# A minibinder for the Clp protease proteolytic subunit

The target was the ATP-dependent Clp protease proteolytic subunit from Planctomycetota: MRDPLSNLSGNGLGGFDPVRSPQLNRGGPAQQRQMTIGDLLLENRIIFLAGPIMDESANLAVMKLLYLQSENRKQDIHLYVNSPGGSVTATMAIYDTMRFVDCDVCTYCVGLAASGGAIVLAGGTKGKRYALPHAKMMIHQPHGEVGGQVSDIEIQAEDIIATRHTLNQILANHTGQDIETIARDTERDRYLTAKAAVEYGLIDEVLQKQHDAETSPG

The starting design was a 93-residue minibinder: GRRGDDDDRDDARARWMLRLVVRLAESVANSPNLSPETKREESRLLRVIMMRIAADMRADGIDLDDEVRRLFDRAQRYFRAVGDDEDDDIDDV

A model of the two together, with the target as the first chain:
């Protein structure tokens, strides 16, 4: 049996007919040439969050979460993260949507989940948060610059402080670490190996190939 | 059978998701960075989401009241603004 991606051309979607969806539809040649790898992954309930998290890429991830929810409220969603982070507002849009949908959201760190990427990774359904063996995760406090008139600087500083507290509370909730520990550990960039991330509580399991499970020592 | 708390939660979630669809439709229509074709593609995806939310509400016995119809009409206006000419009728789900 091959991985789920190798079965994209099968007949598994033939009886699946979502209303007026831009699907992997076998229309004319021009329509087939416009289907993306992202569309194929979406048919398998896979969302790939790669690169910086910005407003428009976050909006698309939110749309995909809502779409998969509308297709089947009881099947897991698989969210792969390879991201250095980005905008806090964009990150929170993804995170909030993940927590609101009825589906369990499995998260997978591939390559890097840093800053906002680590928030999304840790925000997966408890027990269903994974990393590949050589993935790295990084947590840190948000960096902020302030400027302008004194009153504007004061408002910006209060927002940075409130934002930092919110993000630390989210990490504390999902890791089981107390907020003081999170605040201390995020003062500087801190990279975790996949194994260390399990021990810290950011993820639940390092995924490894099941090859050796059938050759029991005996 | 299901309890009244589950029905109230499903109603609140559906309305929350409809309001989110409207905000996303506005963001797509007003985006300075998306091509016209991408705007249409994302709007079609939002339309599918919206129609399925409405169908689920009806199947769950949730009344498609004036608030829901206003949300539906607002989203449709954004879809038309980007050239998505489908005029789905919420009463047909």
């Amino acid at each position: 049996m091959r991985d789920p991606l190798s079965n994209l051309s099968g007949n598994g979607l033939g009886g699946f007919d979502p209303v007026r969806s831009p699907q992997l539809n076998r229309g004319g040649p021009a329509q087939q040439r416009q289907m993306t790898i992202g569309d194929l992954l979406l048919e398998n309930r896979i969302i790939f969050l790669a690169g910086p998290i910005m407003d428009e890429s976050a909006n698309l991830a939110v749309m995909k979460l809502l779409y998969l929810q509308s297709e089947n409220r009881k099947q897991d969603i698989h969210l792969y993260v390879n991201s250095p982070g980005g905008s806090v507002t964009a990150t929170m849009a993804i995170y909030d949507t993940m927590r609101f949908v009825d589906c369990d959201v499995c998260t997978y760190c591939v390559g890097l989940a840093a800053s906002g990427g680590a928030i999304v990774l840790a925000g997966g359904t408890k027990g269903k948060r994974y990393a590949l063996p050589h993935a790295k995760m990084m947590i840190h406090q948000p960096h902020g610059e302030v400027g302008g008139q004194v009153s504007d600087i004061e408002i910006q500083a209060e927002d940075i402080i409130a934002t930092r507290h919110t993000l630390n509370q989210i990490l504390a909730n999902h890791t089981g670490q107390d907020i003081e520990t999170i605040a201390r550990d995020t003062e500087r960039d801190r990279y975790l190996t996949a194994k260390a991330a399990v021990e810290y509580g950011l993820i639940d399991e390092v995924l490894q190939k099941q090859h050796d499970a059938e050759t029991s020592p005996g | 059978g299901r309890r009244g708390d589950d029905d109230d939660r499903d109603d609140a979630r559906a309305r929350w998701m409809l309001r989110l669809v409207v905000r996303l439709a506005e963001s797509v229509a007003n985006s300075p960075n998306l091509s016209p074709e991408t705007k249409r593609e994302e709007s079609r995806l939002l339309r599918v989401i919206m129609m399925r939310i409405a169908a689920d509400m009806r199947a769950d016995g949730i009344d498609l009241d004036d608030e829901v119809r206003r949300l539906f009409d607002r989203a449709q206006r954004y879809f038309r603004a980007v050239g998505d000419d489908e005029d789905d009728d919420i009463d047909d789900v």

The site was largely helical. Target residues Leu60, Met63, Leu66, Tyr67 and Phe100 formed a hydrophobic surface, with Glu56 and Asn59 toward one end and Ser70, Glu71 and Asp102 toward the other. The binder covered it with helices 1 and 2 and the loop between them.

All structures and effects on binding described here were computed, not measured. Each step applied its swaps to the current lead, the best binder up to that point.

## Step 1: L34Y+D88W

With L34Y+D88W applied, predicted binding went down. In the binder's connecting loop, Leu34 had rested against target Glu56, while binder Asp88 had no stable partner. The variant could not be placed reliably. Tyrosine may have fitted the loop poorly, but neither swap was tested alone, and both were dropped.

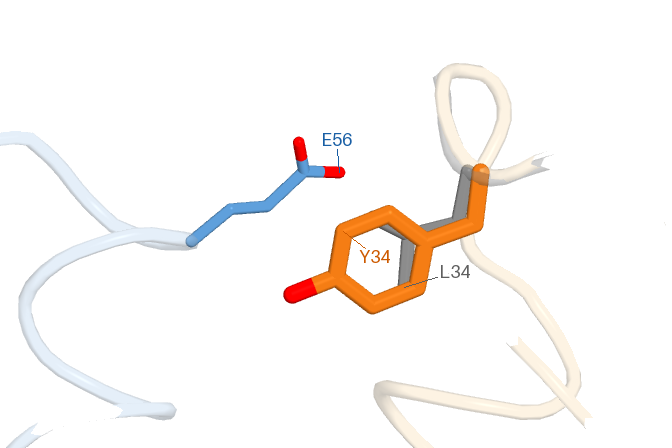
L34Y overlaid on the earlier pose, with the old side chain in gray, the new one in orange and target Glu56 in blue. In every panel, a dashed line is a polar contact in that particular model; the discussion ignores those that don't recur across predictions.

## Step 2: E42R+R52K

The E42R+R52K variant was predicted to bind about as strongly as the current lead. On binder helix 2, Arg42 kept the contacts with target Leu60 and Met63 and added a salt bridge to Glu56. Binder Lys52 paired with target Glu71 but left Tyr67. As the pose shifted, binder Asp60 reached target Arg73 and binder Asn33 lost target Glu56. Gains and losses perhaps cancelled, and the lead stayed.

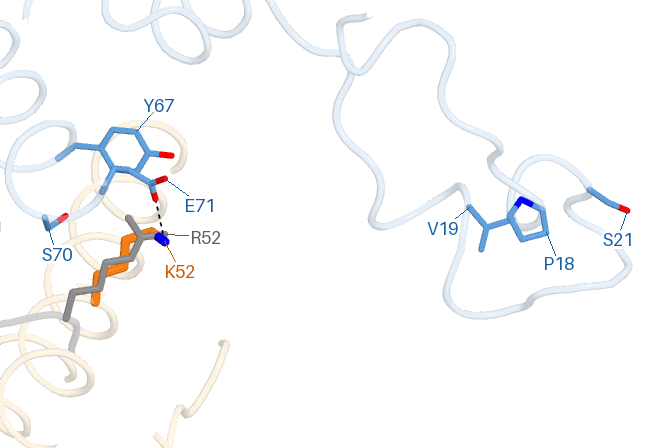
R52K beside target Tyr67, Ser70 and Glu71.

## Step 3: E42R+R44L

Once E42R+R44L was made, the modelled interaction was essentially preserved. Binder Arg42 lay against target Leu60 and Met63 as glutamate had, suggesting that the side chain's carbon stem mattered more than its charge. Binder position 44 had no consistent contact before or after. The pose moved, and the swaps were not kept.

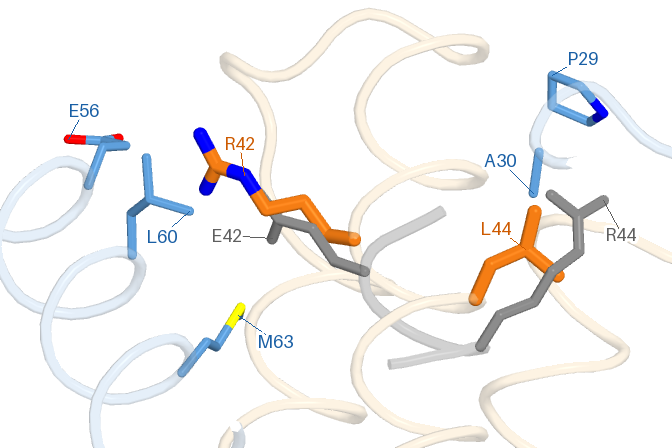
E42R+R44L with target Glu56, Leu60 and Met63.

## Step 4: L24W+R44F

For L24W+R44F, predicted binding deteriorated sharply. Leu24, on binder helix 1, had nestled against target Asn59 and Met63, whereas binder Arg44 had been unengaged. No dependable pose emerged, plausibly because an indole ring needs more room than this central position offered. The lead was unchanged.

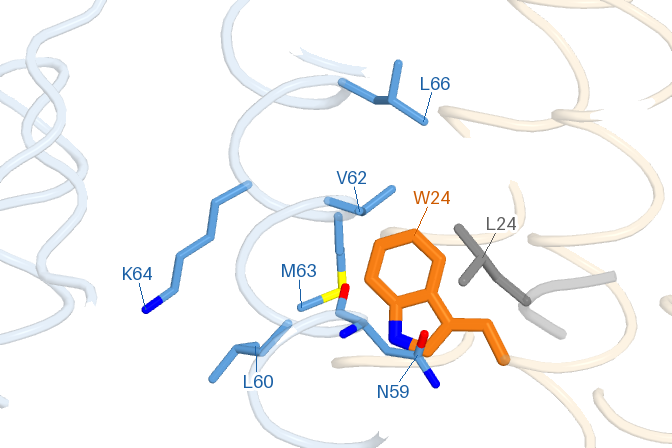
L24W among target Asn59, Val62, Met63 and Leu66.

## Step 5: L24F+R44E

Versus the current lead, L24F+R44E was predicted to be much the weaker binder, and it was discarded. Its placement was also uncertain. A smaller ring at binder position 24, with a very different companion swap, fared as poorly as tryptophan. This supported the inference that aromatic bulk did not fit beside target Asn59 and Met63.

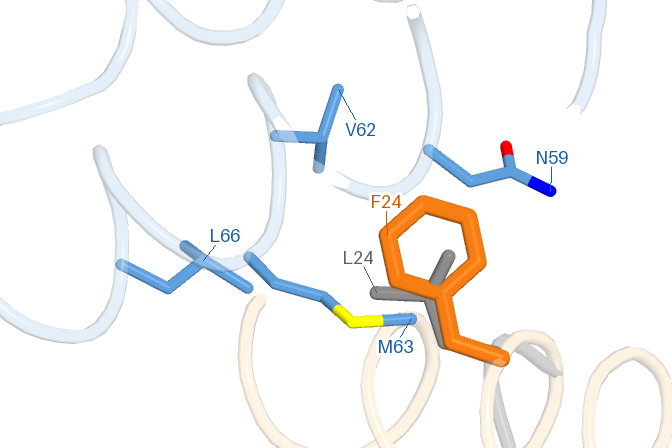
L24F overlaid on the earlier pose, with target Asn59, Val62, Met63 and Leu66.

## Step 6: D5E+N33S

D5E+N33S amounted to a non-event for predicted binding and was not retained. Binder position 5 held no lasting contact in either form. In the binder loop, Ser33 gave up asparagine's packing against target Glu56 but kept the hydrogen bond, so a small donor seemed sufficient.

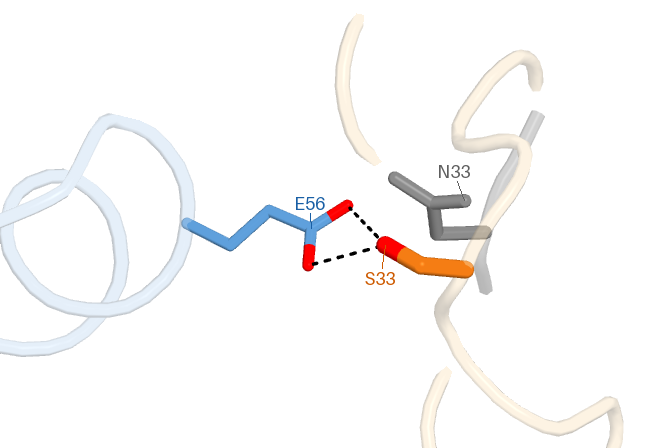
N33S next to target Glu56.

## Step 7: L24I+L45A

When L24I+L45A was applied, computed binding stayed roughly flat. Binder Ile24 kept target Asn59 and Met63 and also reached Val62. On binder helix 2, Ala45 and Val48 lost target Tyr67, while the shifted pose brought binder Trp16 against target Asp96 and Thr97. An aliphatic side chain of leucine's size thus appeared acceptable at position 24, although the swaps could have offset each other. The lead stood.

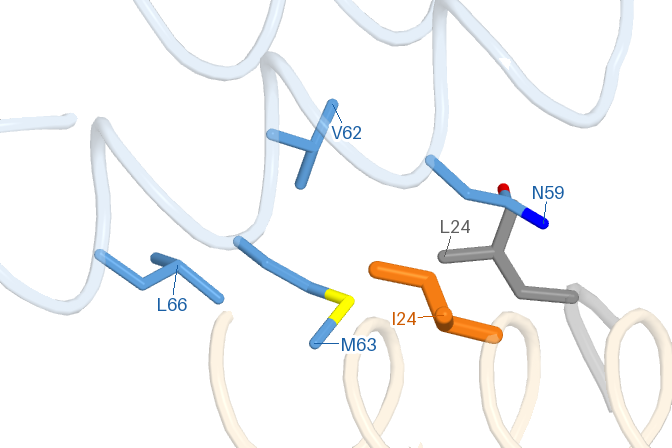
L24I with target Asn59, Val62, Met63 and Leu66.

## Step 8: E86Q+D88E

The E86Q+D88E variant was expected to bind about as well as the current lead, which remained in place. Both positions lay in the binder's acidic tail and had lacked stable contacts. Gln86 only grazed target Arg26, and binder Glu88 stayed free. A change in pose brought binder Met17 to target Phe100 without evident benefit.

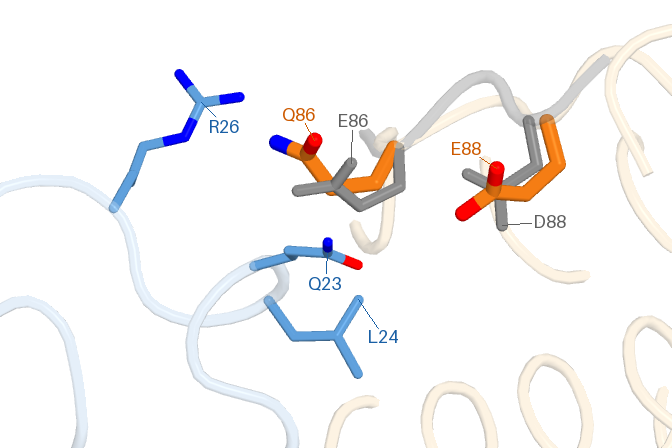
E86Q+D88E near target Gln23, Leu24 and Arg26, with the old binder overlaid on the new pose.

## Step 9: D10S+L24E

Once D10S+L24E was made, the modelled interaction was severely undermined, and the pair was dropped. Binder Asp10 had merely brushed target Arg73, so suspicion fell on binder position 24. The new pose was unreliable, but burying a carboxylate beside target Met63 would probably strip it of water without supplying a countercharge.

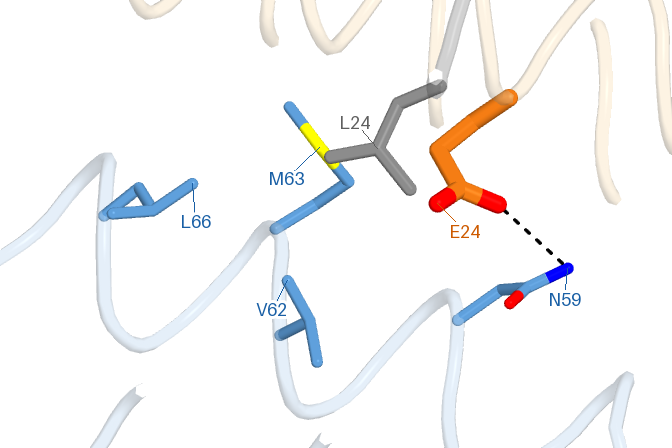
L24E among target Asn59, Val62, Met63 and Leu66.

## Step 10: L20H+L45T

For L20H+L45T, predicted binding fell steeply. Binder Leu20 had covered target Leu66, and binder Leu45 target Tyr67. The variant had no trustworthy pose and was set aside. Both swaps made hydrophobic contacts more polar. Since alanine had been tolerated at position 45, histidine at 20 seemed the likelier cause.

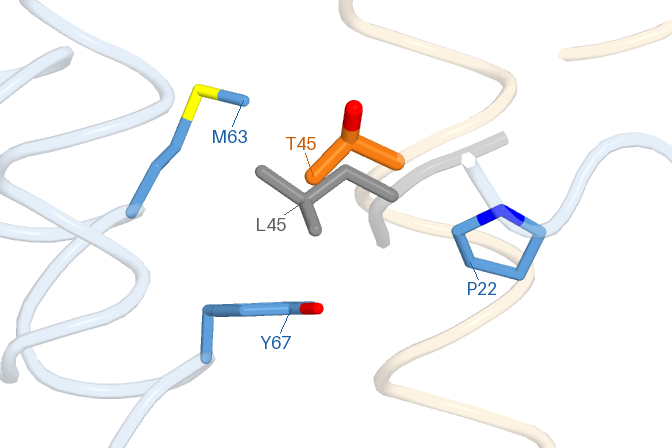
L45T with target Pro22, Met63 and Tyr67.

## Step 11: L34I+R52L

Against the current lead, L34I+R52L was the weaker binder in the prediction and was not kept. Binder Ile34 scarcely reached target Glu56, which also lost its hydrogen bond from binder Ser31. Binder Leu52 retained target Tyr67 and Ser70 but not Glu71. A new salt bridge from binder Asp60 to target Arg73 apparently could not offset this loosening at both ends of the site.

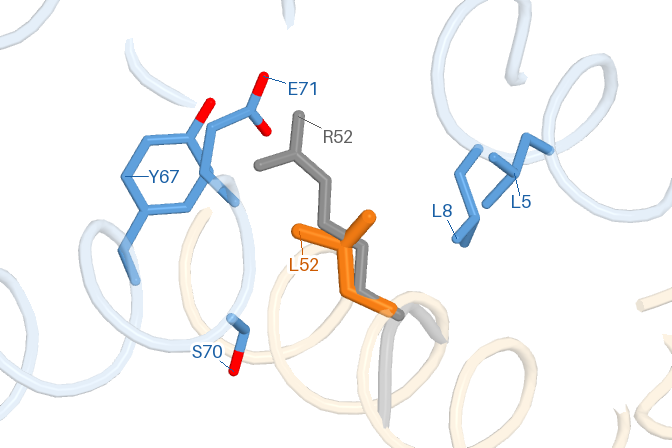
R52L by target Tyr67, Ser70 and Glu71, with the old binder overlaid on the new pose.

## Step 12: L20M+L34D

L20M+L34D was a large loss for predicted binding, leaving the lead as it was. The binder leucines had met target Leu66 and Glu56 respectively, and their replacements could not be located with confidence. Binder Asp34 may have been repelled by target Glu56, though the more flexible methionine could also have contributed.

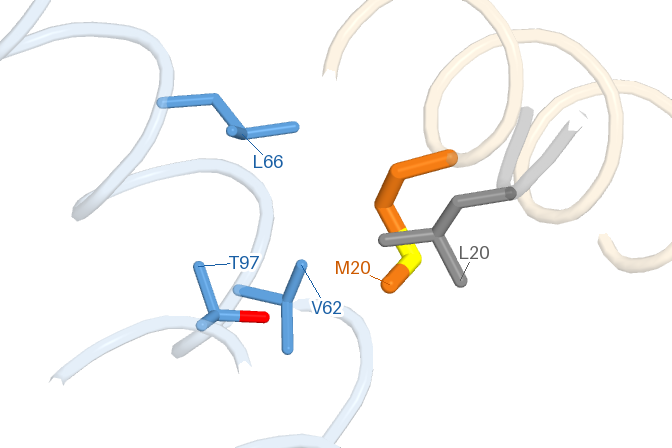
L20M beside target Val62, Leu66 and Thr97.

## Step 13: E41L+R52H

With E41L+R52H applied, computed binding dropped heavily, and the pair was discarded. Binder Glu41 had no regular partner, whereas Arg52 had stretched across target Tyr67, Ser70 and Glu71. No clear pose was obtained. Histidine, shorter and mostly neutral, presumably could not reproduce arginine's reach toward that acidic edge.

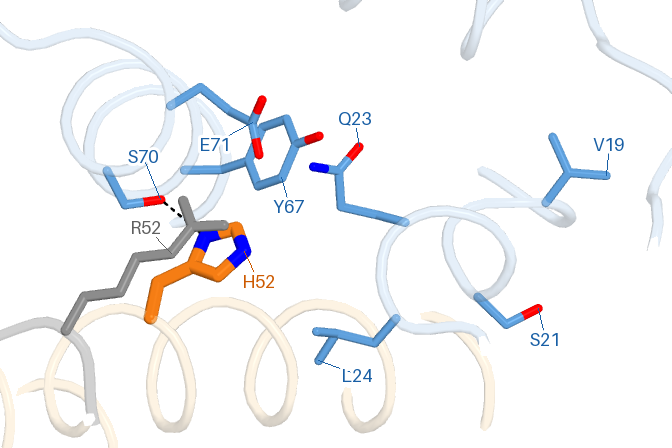
R52H with target Tyr67, Ser70 and Glu71.

## Step 14: R13N+L46F

The R13N+L46F variant was predicted to bind far less strongly than the current lead and was dropped. Binder Arg13 had formed a salt bridge with target Asp102, and binder Leu46 had pressed against target Met63. With the new arrangement unresolved, lost charge pairing and aromatic crowding were both plausible explanations.

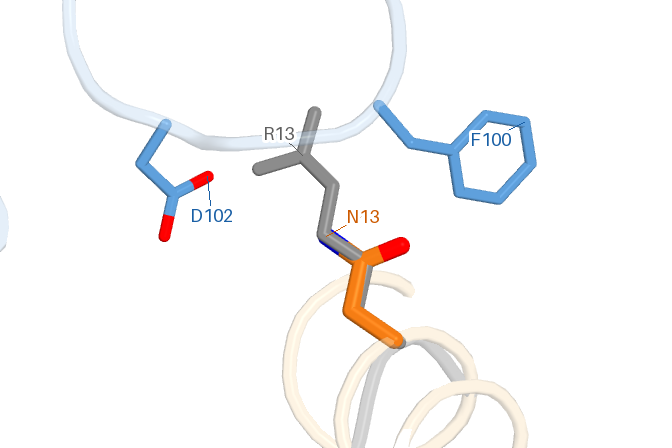
R13N overlaid on the earlier pose, with target Phe100 and Asp102.

## Step 15: I49T+D88V

Once I49T+D88V was made, the modelled interaction was greatly strengthened, and this variant became the current lead. On binder helix 2, Ile49 had touched target Met63, Leu66 and Tyr67, and the smaller threonine released Met63. The pose adjusted, bringing binder Met17 onto target Phe100 and binder Leu45 onto target Met63.

Less bulk may have let the helices settle better. However, binder Val88, though it made no stable contact, removed a negative charge from the tail, and the two effects were not separated.

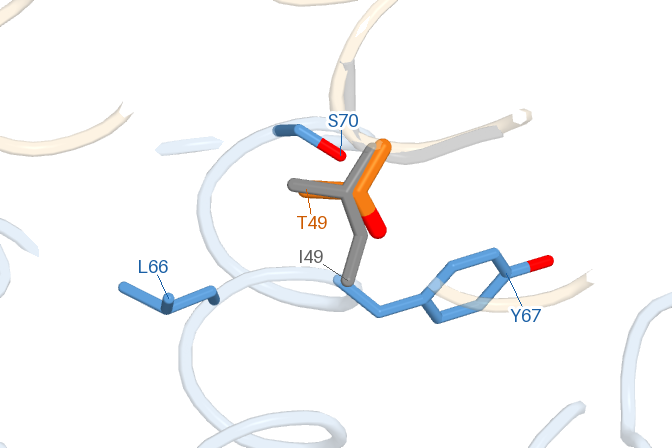
I49T by target Leu66, Tyr67 and Ser70, with the old binder overlaid on the new pose.

## Step 16: V28T+N33T

For V28T+N33T, predicted binding improved, and both swaps joined the current lead. At the end of binder helix 1, Val28 had leaned on target Met63, which threonine only skimmed. Binder Thr33 kept the hydrogen bond to target Glu56, a natural pairing of hydroxyl and carboxylate, but lost asparagine's packing. These lighter contacts did not explain the gain.

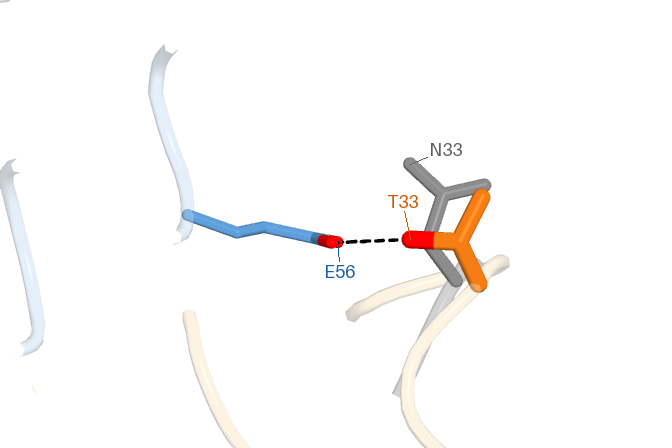
N33T next to target Glu56.

## Step 17: R13K+E42W

Versus the current lead, R13K+E42W was predicted to be about an equally good binder and was not adopted. Like arginine, binder Lys13 lay against target Phe100, hydrogen-bonded to its backbone and paired with Asp102. Binder Trp42 spread from target Met63 to Glu56 and Leu60, and binder Arg44 moved away from the like-charged target Arg33. The broader coverage brought no apparent advantage.

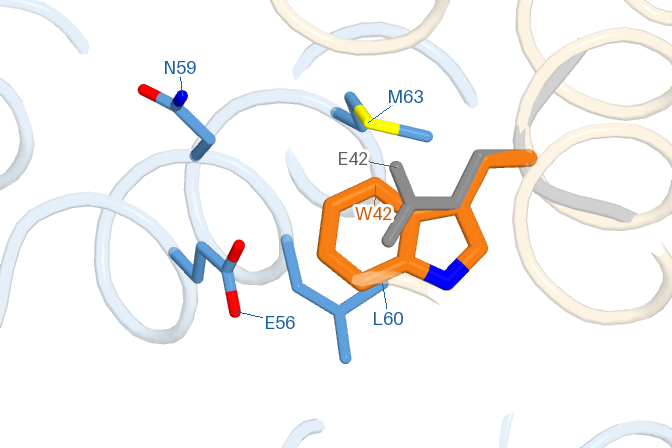
E42W by target Glu56, Leu60 and Met63, with the old binder overlaid on the new pose.

## The resulting design

The best design carried V28T+N33T+I49T+D88V. Its interface was confidently modelled, and its predicted binding was far better than at the start.

Its sequence was: GRRGDDDDRDDARARWMLRLVVRLAESTANSPTLSPETKREESRLLRVTMMRIAADMRADGIDLDDEVRRLFDRAQRYFRAVGDDEDVDIDDV

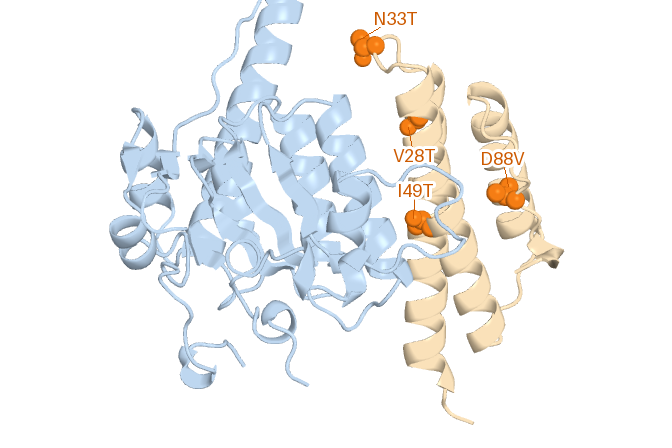
The whole final complex, with the target in pale blue, the binder in pale orange and the side chains changed by V28T+N33T+I49T+D88V as orange spheres.

## What this target wants from a binder

The predictions favored a hydrophobic centre of moderate bulk. Binder Leu20, Leu24 and Leu46 covered target Met63 and Leu66, binder Trp16 and Met17 met target Phe100, and binder Leu45 and Val48 met target Tyr67. Binder position 24 accepted leucine or isoleucine. Threonines at 49, 28 and 33 accompanied the gains, although none was tested alone.

At the edges, the predictions favored polar partners: a long cation at binder position 13 for target Asp102, arginine or lysine at binder position 52 near target Glu71, and binder Ser27 for target Asn59. Target Glu56 was best served by small hydrogen-bond donors at binder positions 31 and 33, with leucine at 34. Binder position 42 tolerated long side chains of varied chemistry.

The changes to avoid, each inferred from paired swaps, were rings or a negative charge at binder position 24, replacement of Leu20 or Leu34, shorter neutral residues at 13 or 52, and phenylalanine at 46. Extra salt bridges or wider contact did not reliably raise predicted binding.